Designing a nanobody against a bacterial HTH merR-type domain-containing protein

Target sequence: MALNKDKNLKLYFSISEVAQMFDVNESTLRFWEKEFDQIRPRKTGKGTRSYRQEDIDAIRLVYHLVKERGMTLAGARQKLKENPETTIRHEEIVNRLKQIKEELLAMKEAFEALEASK

Starting nanobody (VHH) sequence: QVQLVETGGGSVQAGDSLTLSCAASERSFISMDVGWYRQVPGKEREPVAALWNVNDYTNYADSVEGRFTISRDNAKNTMYLRMSSLKPEDTAVYYCAAREWYLSGESPRYWGQGTQVTVSS

The two are predicted to dock like this:
Amino acid sequence: MALNKDKNLKLYFSISEVAQMFDVNESTLRFWEKEFDQIRPRKTGKGTRSYRQEDIDAIRLVYHLVKERGMTLAGARQKLKENPETTIRHEEIVNRLKQIKEELLAMKEAFEALEASK
Amino acid sequence: QVQLVETGGGSVQAGDSLTLSCAASERSFISMDVGWYRQVPGKEREPVAALWNVNDYTNYADSVEGRFTISRDNAKNTMYLRMSSLKPEDTAVYYCAAREWYLSGESPRYWGQGTQVTVSS
Repeated sequence: MALNKDKNLKLYFSISEVAQMFDVNESTLRFWEKEFDQIRPRKTGKGTRSYRQEDIDAIRLVYHLVKERGMTLAGARQKLKENPETTIRHEEIVNRLKQIKEELLAMKEAFEALEASK
Repeated sequence: QVQLVETGGGSVQAGDSLTLSCAASERSFISMDVGWYRQVPGKEREPVAALWNVNDYTNYADSVEGRFTISRDNAKNTMYLRMSSLKPEDTAVYYCAAREWYLSGESPRYWGQGTQVTVSS
């Protein structure tokens, strides 16, 4: 009886589905494929692209560095080339700081609301 | 570490609705991909729904598309699976699962204990 297998809700994604997921043009995805070795979708016999979970994860990291962090493509390539685990640890720290910031802002807003009601 | 606790399971009749909840402790769901899986005894655990930590993109297994909705409430650190138009085929143990969005290639890192959903005809 097979248990604990690696499974995704969808084993393969089309380029249009990935473009919708990230809210980018398909041309952007094709460009990133050329610029980043980590993005290697399989091309079918008809030449259409098929993205696996691994490709989605690579695209998401590129998206984060370029779109959210504002890095140049060259900067993002260098960042990923140096040490993928270091990049992952850095993003974990950044996300934890964002969580703390959100909590502090919520506390500030609650305090201001209390003071205004006096 | 993150502990996940499912609630909301139970027995219902075909056509009914049921909402499952998954609460997380220690860490927020805000930086995670989250999802629901189900398992019928004697069969492999299968994915049901996912909510990705990118534009809140969601996707569903074909068998539940249009009937199930995954969502989350970050303020309560809880995710939900709203199940409507339930069928006897939806009878299973349902598990919530999560992973940090930036960890690639892994099966979900965190799992709940499971909650039973039984749908009678």

The site is mostly helical. Initially, the binder's CDR2 covers target L9 and the patch around M21, CDR3 reaches from target D57, R60, L61 and H64 across to I88 and E92, and CDR1 meets target N95 and Q99. Numbering is sequential along each chain and follows no antibody scheme.

All structures and effects on binding here are computed, so they are plausible estimates rather than measurements. Each variant is built on, and compared with, the best design so far, called the incumbent.

1. S31R replaces a CDR1 serine that rests against target N95. The variant's affinity is estimated to be lower than that of the starting design, which remains the incumbent. The arginine only grazes target N95, K98 and Q99, the binder shifts, and binder W52 leaves target M21. A long cation may fit poorly beside target K98.

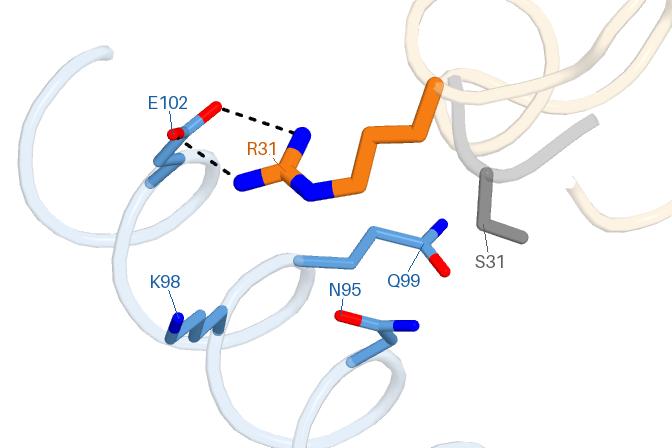
S31R near target N95, K98 and Q99, with the old side chain gray, the new one orange and target residues blue. The close-ups each come from a single predicted structure, whose polar contacts are dashed; the description keeps to bonds found in a majority of the models.

2. A50V/R99L/W101R/S104Y alters binder A50, which touches target L9; R99, salt-bridged to target D57; W101, against target R60, L61 and H64; and S104, against target D57. The set is predicted to render the binder less potent and is dropped. No reliable binding arrangement emerges. Removing the salt bridge is a plausible cause, but the replacements cannot be judged separately.

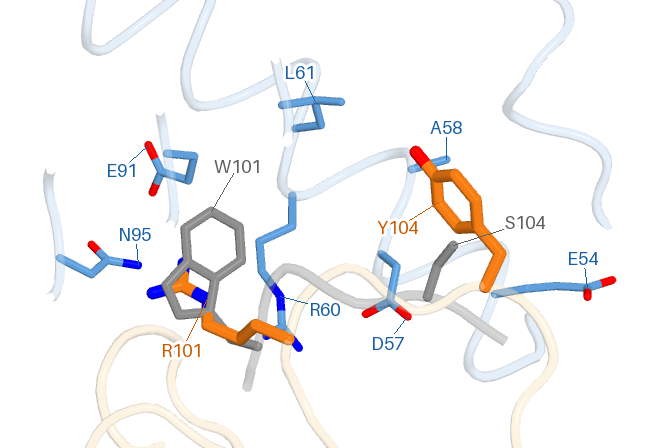
W101R and S104Y with target D57, R60, L61 and E91.

3. R99Y changes only the CDR3 arginine that pairs with target D57. This change sharply decreases the binder's computed affinity and is discarded. Again the binder cannot be placed with confidence. Tyrosine lacks the positive charge, which suggests that the salt bridge helps anchor the loop.

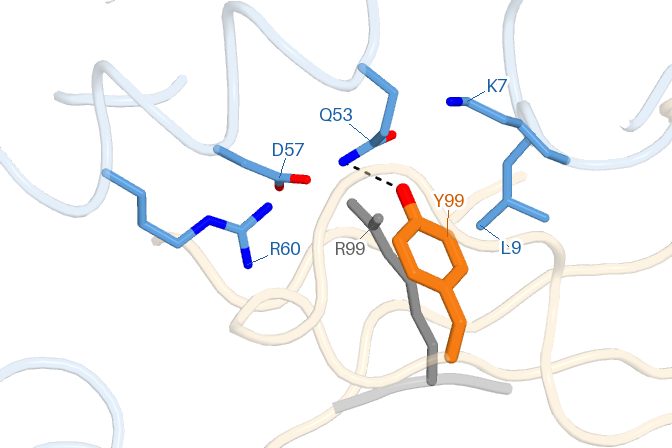
R99Y with target Q53, D57 and R60.

4. S28R replaces a CDR1 serine lying against target Q99. The variant is expected to bind less avidly than the incumbent, so serine stays. The arginine sits near target R96, and binder P47 and Y57 lose target N8 and Q20, respectively. Repulsion between the positive charges is a likely reason.

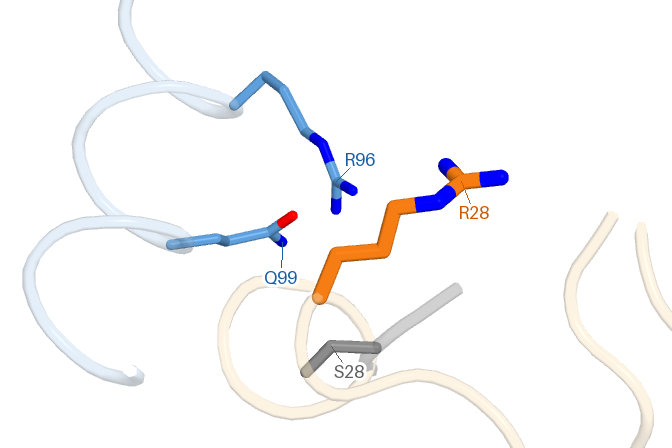
S28R with target R96 and Q99.

5. Y102R replaces a CDR3 tyrosine that leans on target I88 and E92. Here the replacement raises predicted binding, and the variant becomes the incumbent. The arginine's own surroundings do not explain this, since it lies near positively charged target R96. However, the binder repositions: its R27 forms a salt bridge with target E103, which binder S28 and I30 also reach. These gains may outweigh the contacts lost with target N8, D57 and H64.

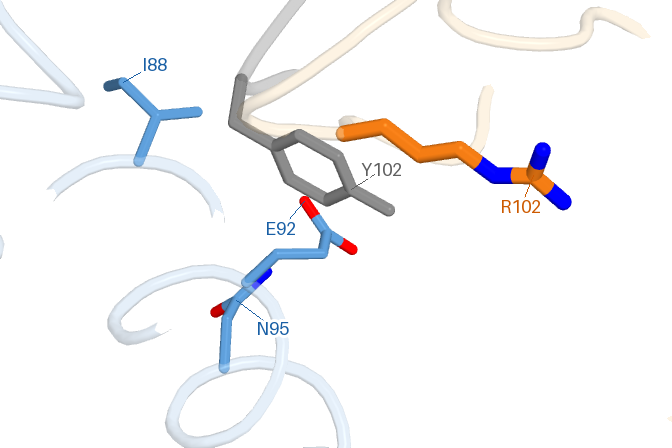
Y102R with target I88, E92 and N95.

6. L103F/E106G/P108L/R109F changes CDR3. Binder L103 touches target L61, E91 and E92, with a backbone hydrogen bond to the last. Binder E106 grazes target K5, binder R109 grazes target L3 and Q53, and binder P108 has no lasting contact. The variant's affinity is estimated to exceed the incumbent's, and the whole set is carried forward. F103 keeps the leucine's contacts and adds target R60, H64 and N95, F109 meets target K7 and L9, and G106 and L108 have no stable partner. Binder Y37 gains a hydrogen bond to the target N8 backbone, although the salt bridge from binder R27 is lost. Fuller aromatic packing may explain the result, but no replacement is isolated.

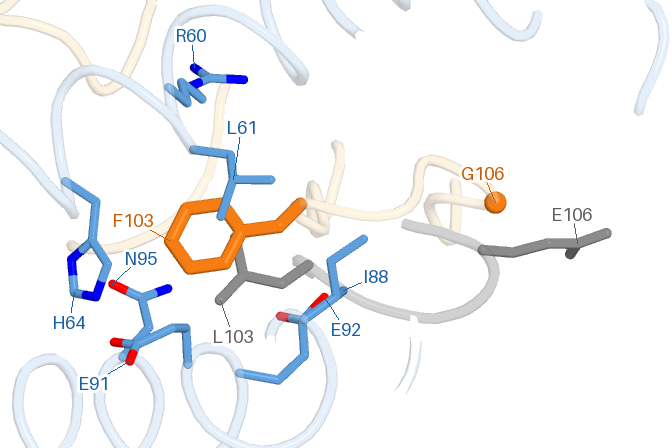
L103F and E106G with target R60, L61, H64 and E92.

7. S104R replaces a CDR3 serine that now only brushes target I88 and E92. In the prediction it renders the binder more potent, giving a new incumbent. The R104 backbone hydrogen-bonds to target E92, and binder Y37 to the target K5 backbone, though binder D33 approaches like-charged target D57. The new bonds probably help, and a cation may suit this acidic stretch.

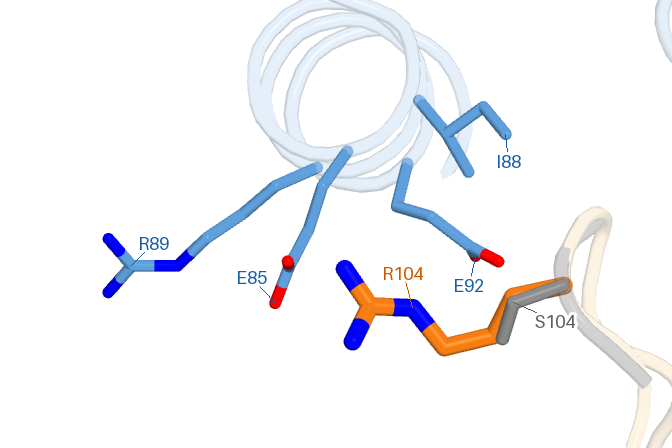
S104R with target E85, I88, R89 and E92.

8. N55S/R102K/F103M/G105Y alters binder N55, hydrogen-bonded to the target M21 backbone; R102, now in faint contact with target D57 and E92; F103, nestled between the target segments around L61 and E92; and G105, which has no regular partner. Together they greatly decrease modelled affinity and are dropped. S55 keeps the bond, K102 skims target E92 and Y105 stays free, but M103 loses target R60 and L61 as the binder moves. Losing the ring may contribute.

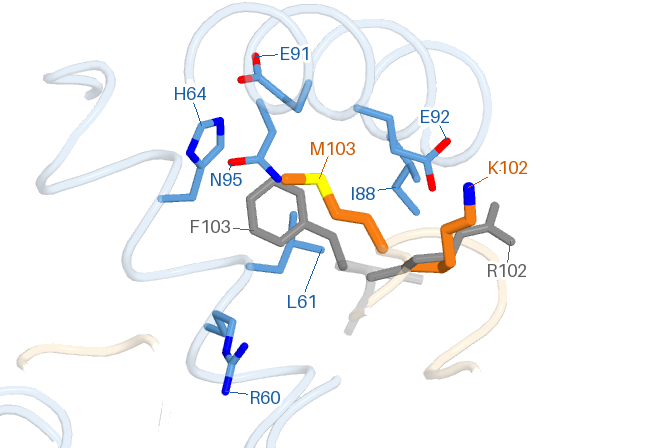
F103M and R102K with target R60, L61, H64 and E92.

9. R99N removes the binder arginine that pairs with target D57, touches Q53 and lies near R60. The variant is expected to bind far less avidly than the incumbent, which stands. Asparagine retains only a glancing contact with target Q53. As with tyrosine, the missing salt bridge is the likely cost, even though a neutral residue avoids repelling target R60.

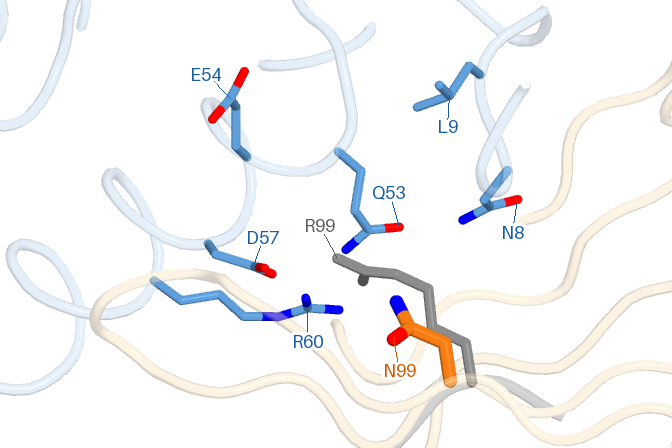
R99N with target Q53, D57 and R60.

10. S31Q/N53E/R102Y/F103R changes binder S31, now against target Q99; N53, grazing target R60; R102, grazing target D57 and E92; and F103, between target L61 and E92. Here the set lowers predicted binding steeply and is not kept. In a shifted complex, E53 gains a salt bridge with target R60 and Y102 rests on target E92, but Q31 makes only faint contacts and R103 retains just target H64. The new ion pair apparently cannot offset the losses.

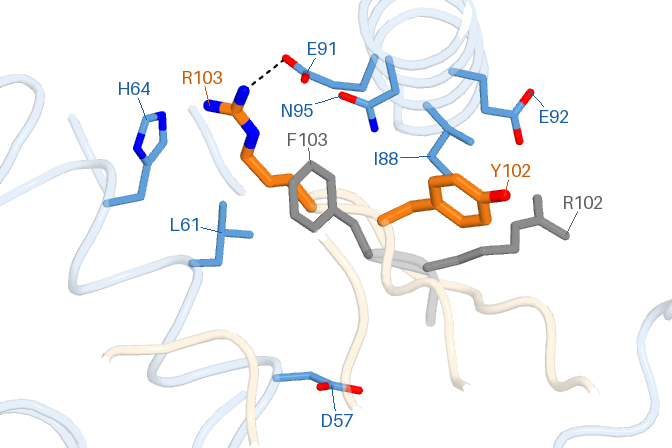
F103R and R102Y with target L61, H64, E91 and E92.

11. R27S/Y57W/G105Y/F109S replaces binder R27, near target R96; Y57, on target Q20 and M21; the unengaged G105; and F109, on target K7. The variant's affinity is estimated to be far below the incumbent's, so it is discarded. S27 hydrogen-bonds to target E103 and W57 covers target F13, E17 and M21, while Y105 finds no partner and S109 merely brushes target N8. The binder shifts, and its looser hold on target K5, K7 and L9 may outweigh the gains.

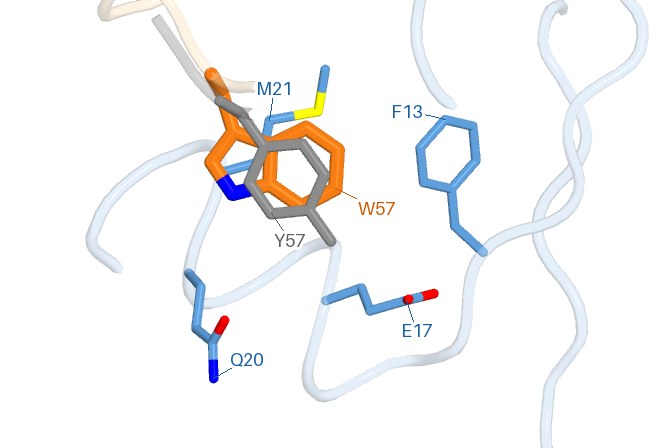
Y57W with target F13, E17, Q20 and M21.

12. F103W enlarges the binder ring lying among target R60, L61, H64, E91, E92 and N95. It is predicted to render the binder less potent, and phenylalanine stays. Yet tryptophan keeps those neighbours and hydrogen-bonds to the target D57 backbone, while binder R104 gains a salt bridge with target E92. The contacts do not explain the outcome; perhaps the larger ring strains the fit.

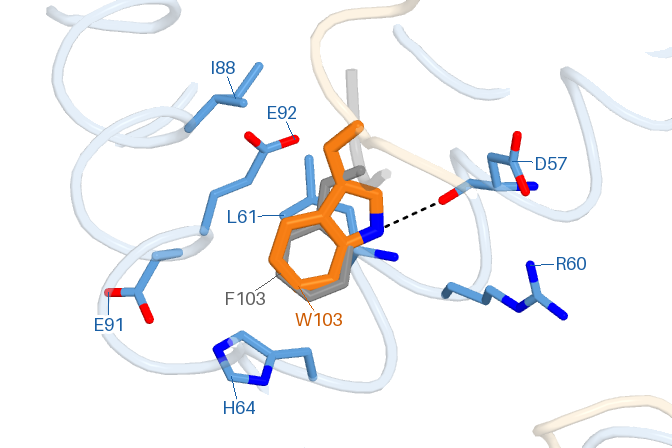
F103W with target D57, R60, L61, H64 and E92.

13. N55S, on its own, shortens the CDR2 residue that hydrogen-bonds to the target M21 backbone. The change decreases the binder's computed affinity and is dropped. Serine also bonds to that backbone, so the contacts offer no explanation, although asparagine's reach might give better geometry.

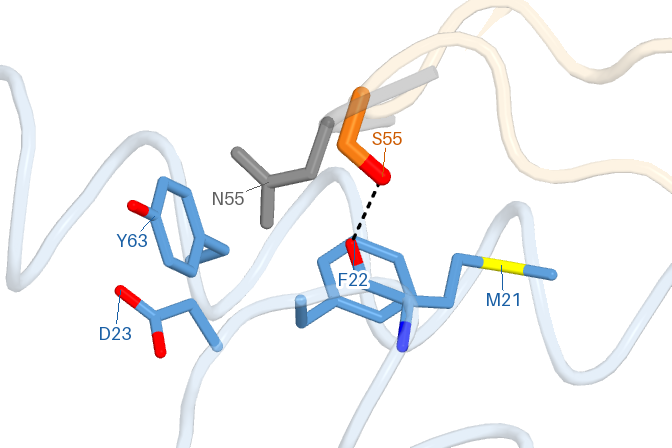
N55S with target M21, F22, D23 and Y63.

14. S28F/I30N/Y57I/W101F alters binder S28, on target E103; I30, on target E102 and E103; Y57, on target Q20 and M21; and W101, on target R60. The variant is expected to bind much less avidly, leaving the incumbent in place. The binder moves, F28 and N30 disengage, I57 keeps only target M21, and F101 touches target D57 and R60. Releasing this part of CDR1 is one possible cause.

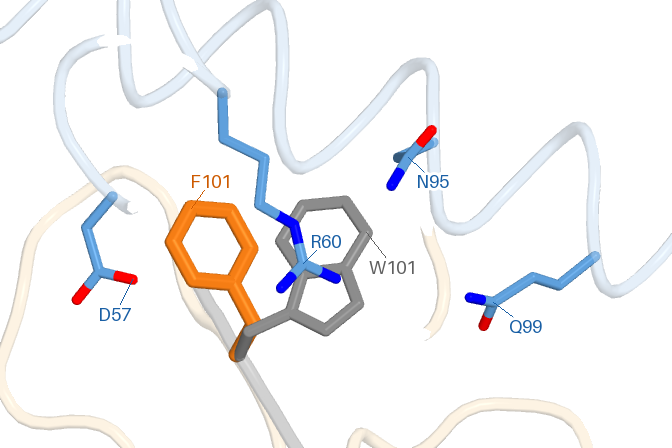
W101F with target D57, R60, N95 and Q99.

15. A50G removes the binder methyl group that touches target L9. Here the replacement lowers predicted binding, so alanine stays. Glycine makes no lasting contact, and binder W52 trades target Q53 for K10. Even a small hydrophobic contact seems to matter at this loop.

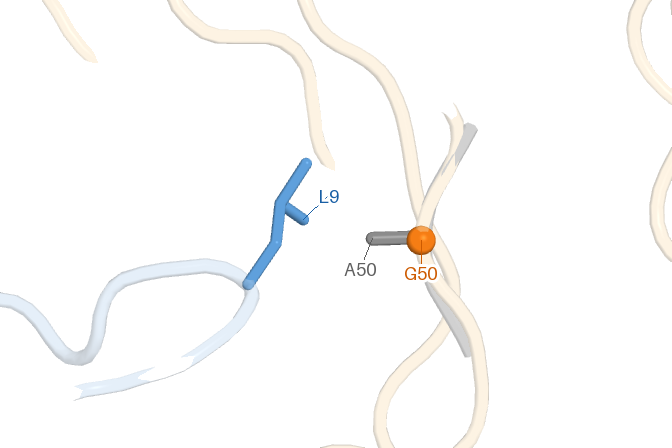
A50G with target L9.

16. S31K/N55S/R102G/F103W changes binder S31, on target Q99; N55, bonded to target M21; R102, lightly touching target D57 and E92; and F103, between target L61 and E92. The variant's affinity is estimated to be far lower than the incumbent's, and it is set aside. K31 reaches target Q99 and E102, S55 keeps its bond, G102 grazes target E92, and W103 again bonds to the target D57 backbone. N55S and F103W are each unfavourable alone, so both probably contribute.

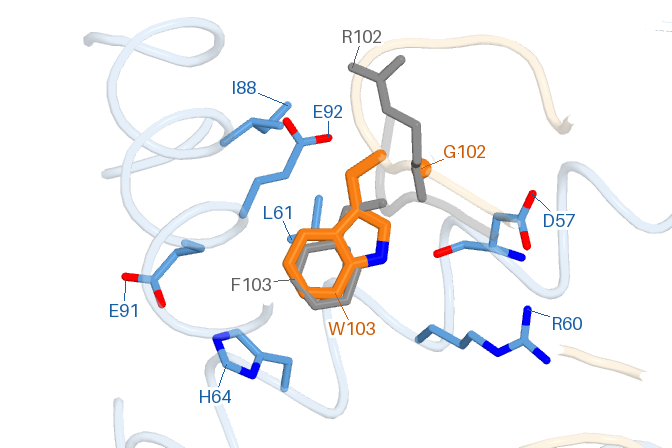
F103W and R102G with target D57, R60, H64 and E92.

The best design overall is variant 7, which carries Y102R/L103F/S104R/E106G/P108L/R109F. It is predicted to bind far better than the starting nanobody, and its interface is modelled with confidence.

Final sequence: QVQLVETGGGSVQAGDSLTLSCAASERSFISMDVGWYRQVPGKEREPVAALWNVNDYTNYADSVEGRFTISRDNAKNTMYLRMSSLKPEDTAVYYCAAREWRFRGGSLFYWGQGTQVTVSS

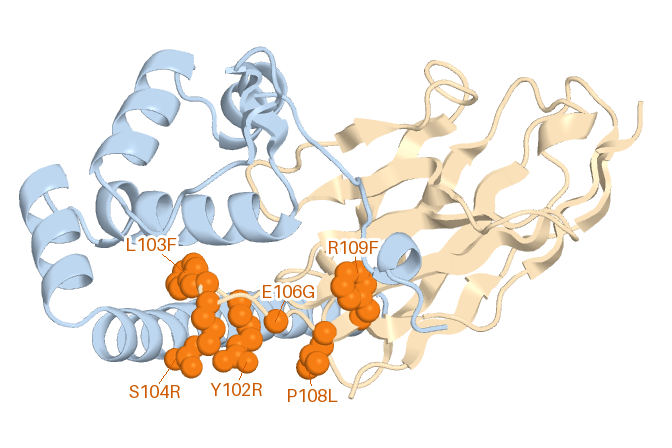
The final complex, with the target pale blue, the binder pale orange and side chains that differ from the start as orange spheres.

The predictions favour an interface centred on the binder's CDR3. Position 99 calls for arginine, paired with target D57. Position 103 suits phenylalanine between the target segments around L61 and E92, though only its advantage over tryptophan is tested alone. Arginine is also favoured at binder positions 102 and 104, apparently through repositioning and backbone bonding.

Around this core, the predictions favour keeping the binder's small hydrophobic A50 against target L9 and its N55 amide at the target M21 backbone. Evidence from combined replacements, which is weaker, supports binder S28 and I30 beside target E103, aromatic Y57 on target M21 and aromatic F109 near target K7. On the binder, the predictions argue against arginine at 28 or 31, a neutral residue at 99, and trading established packing for an extra hydrogen bond or salt bridge.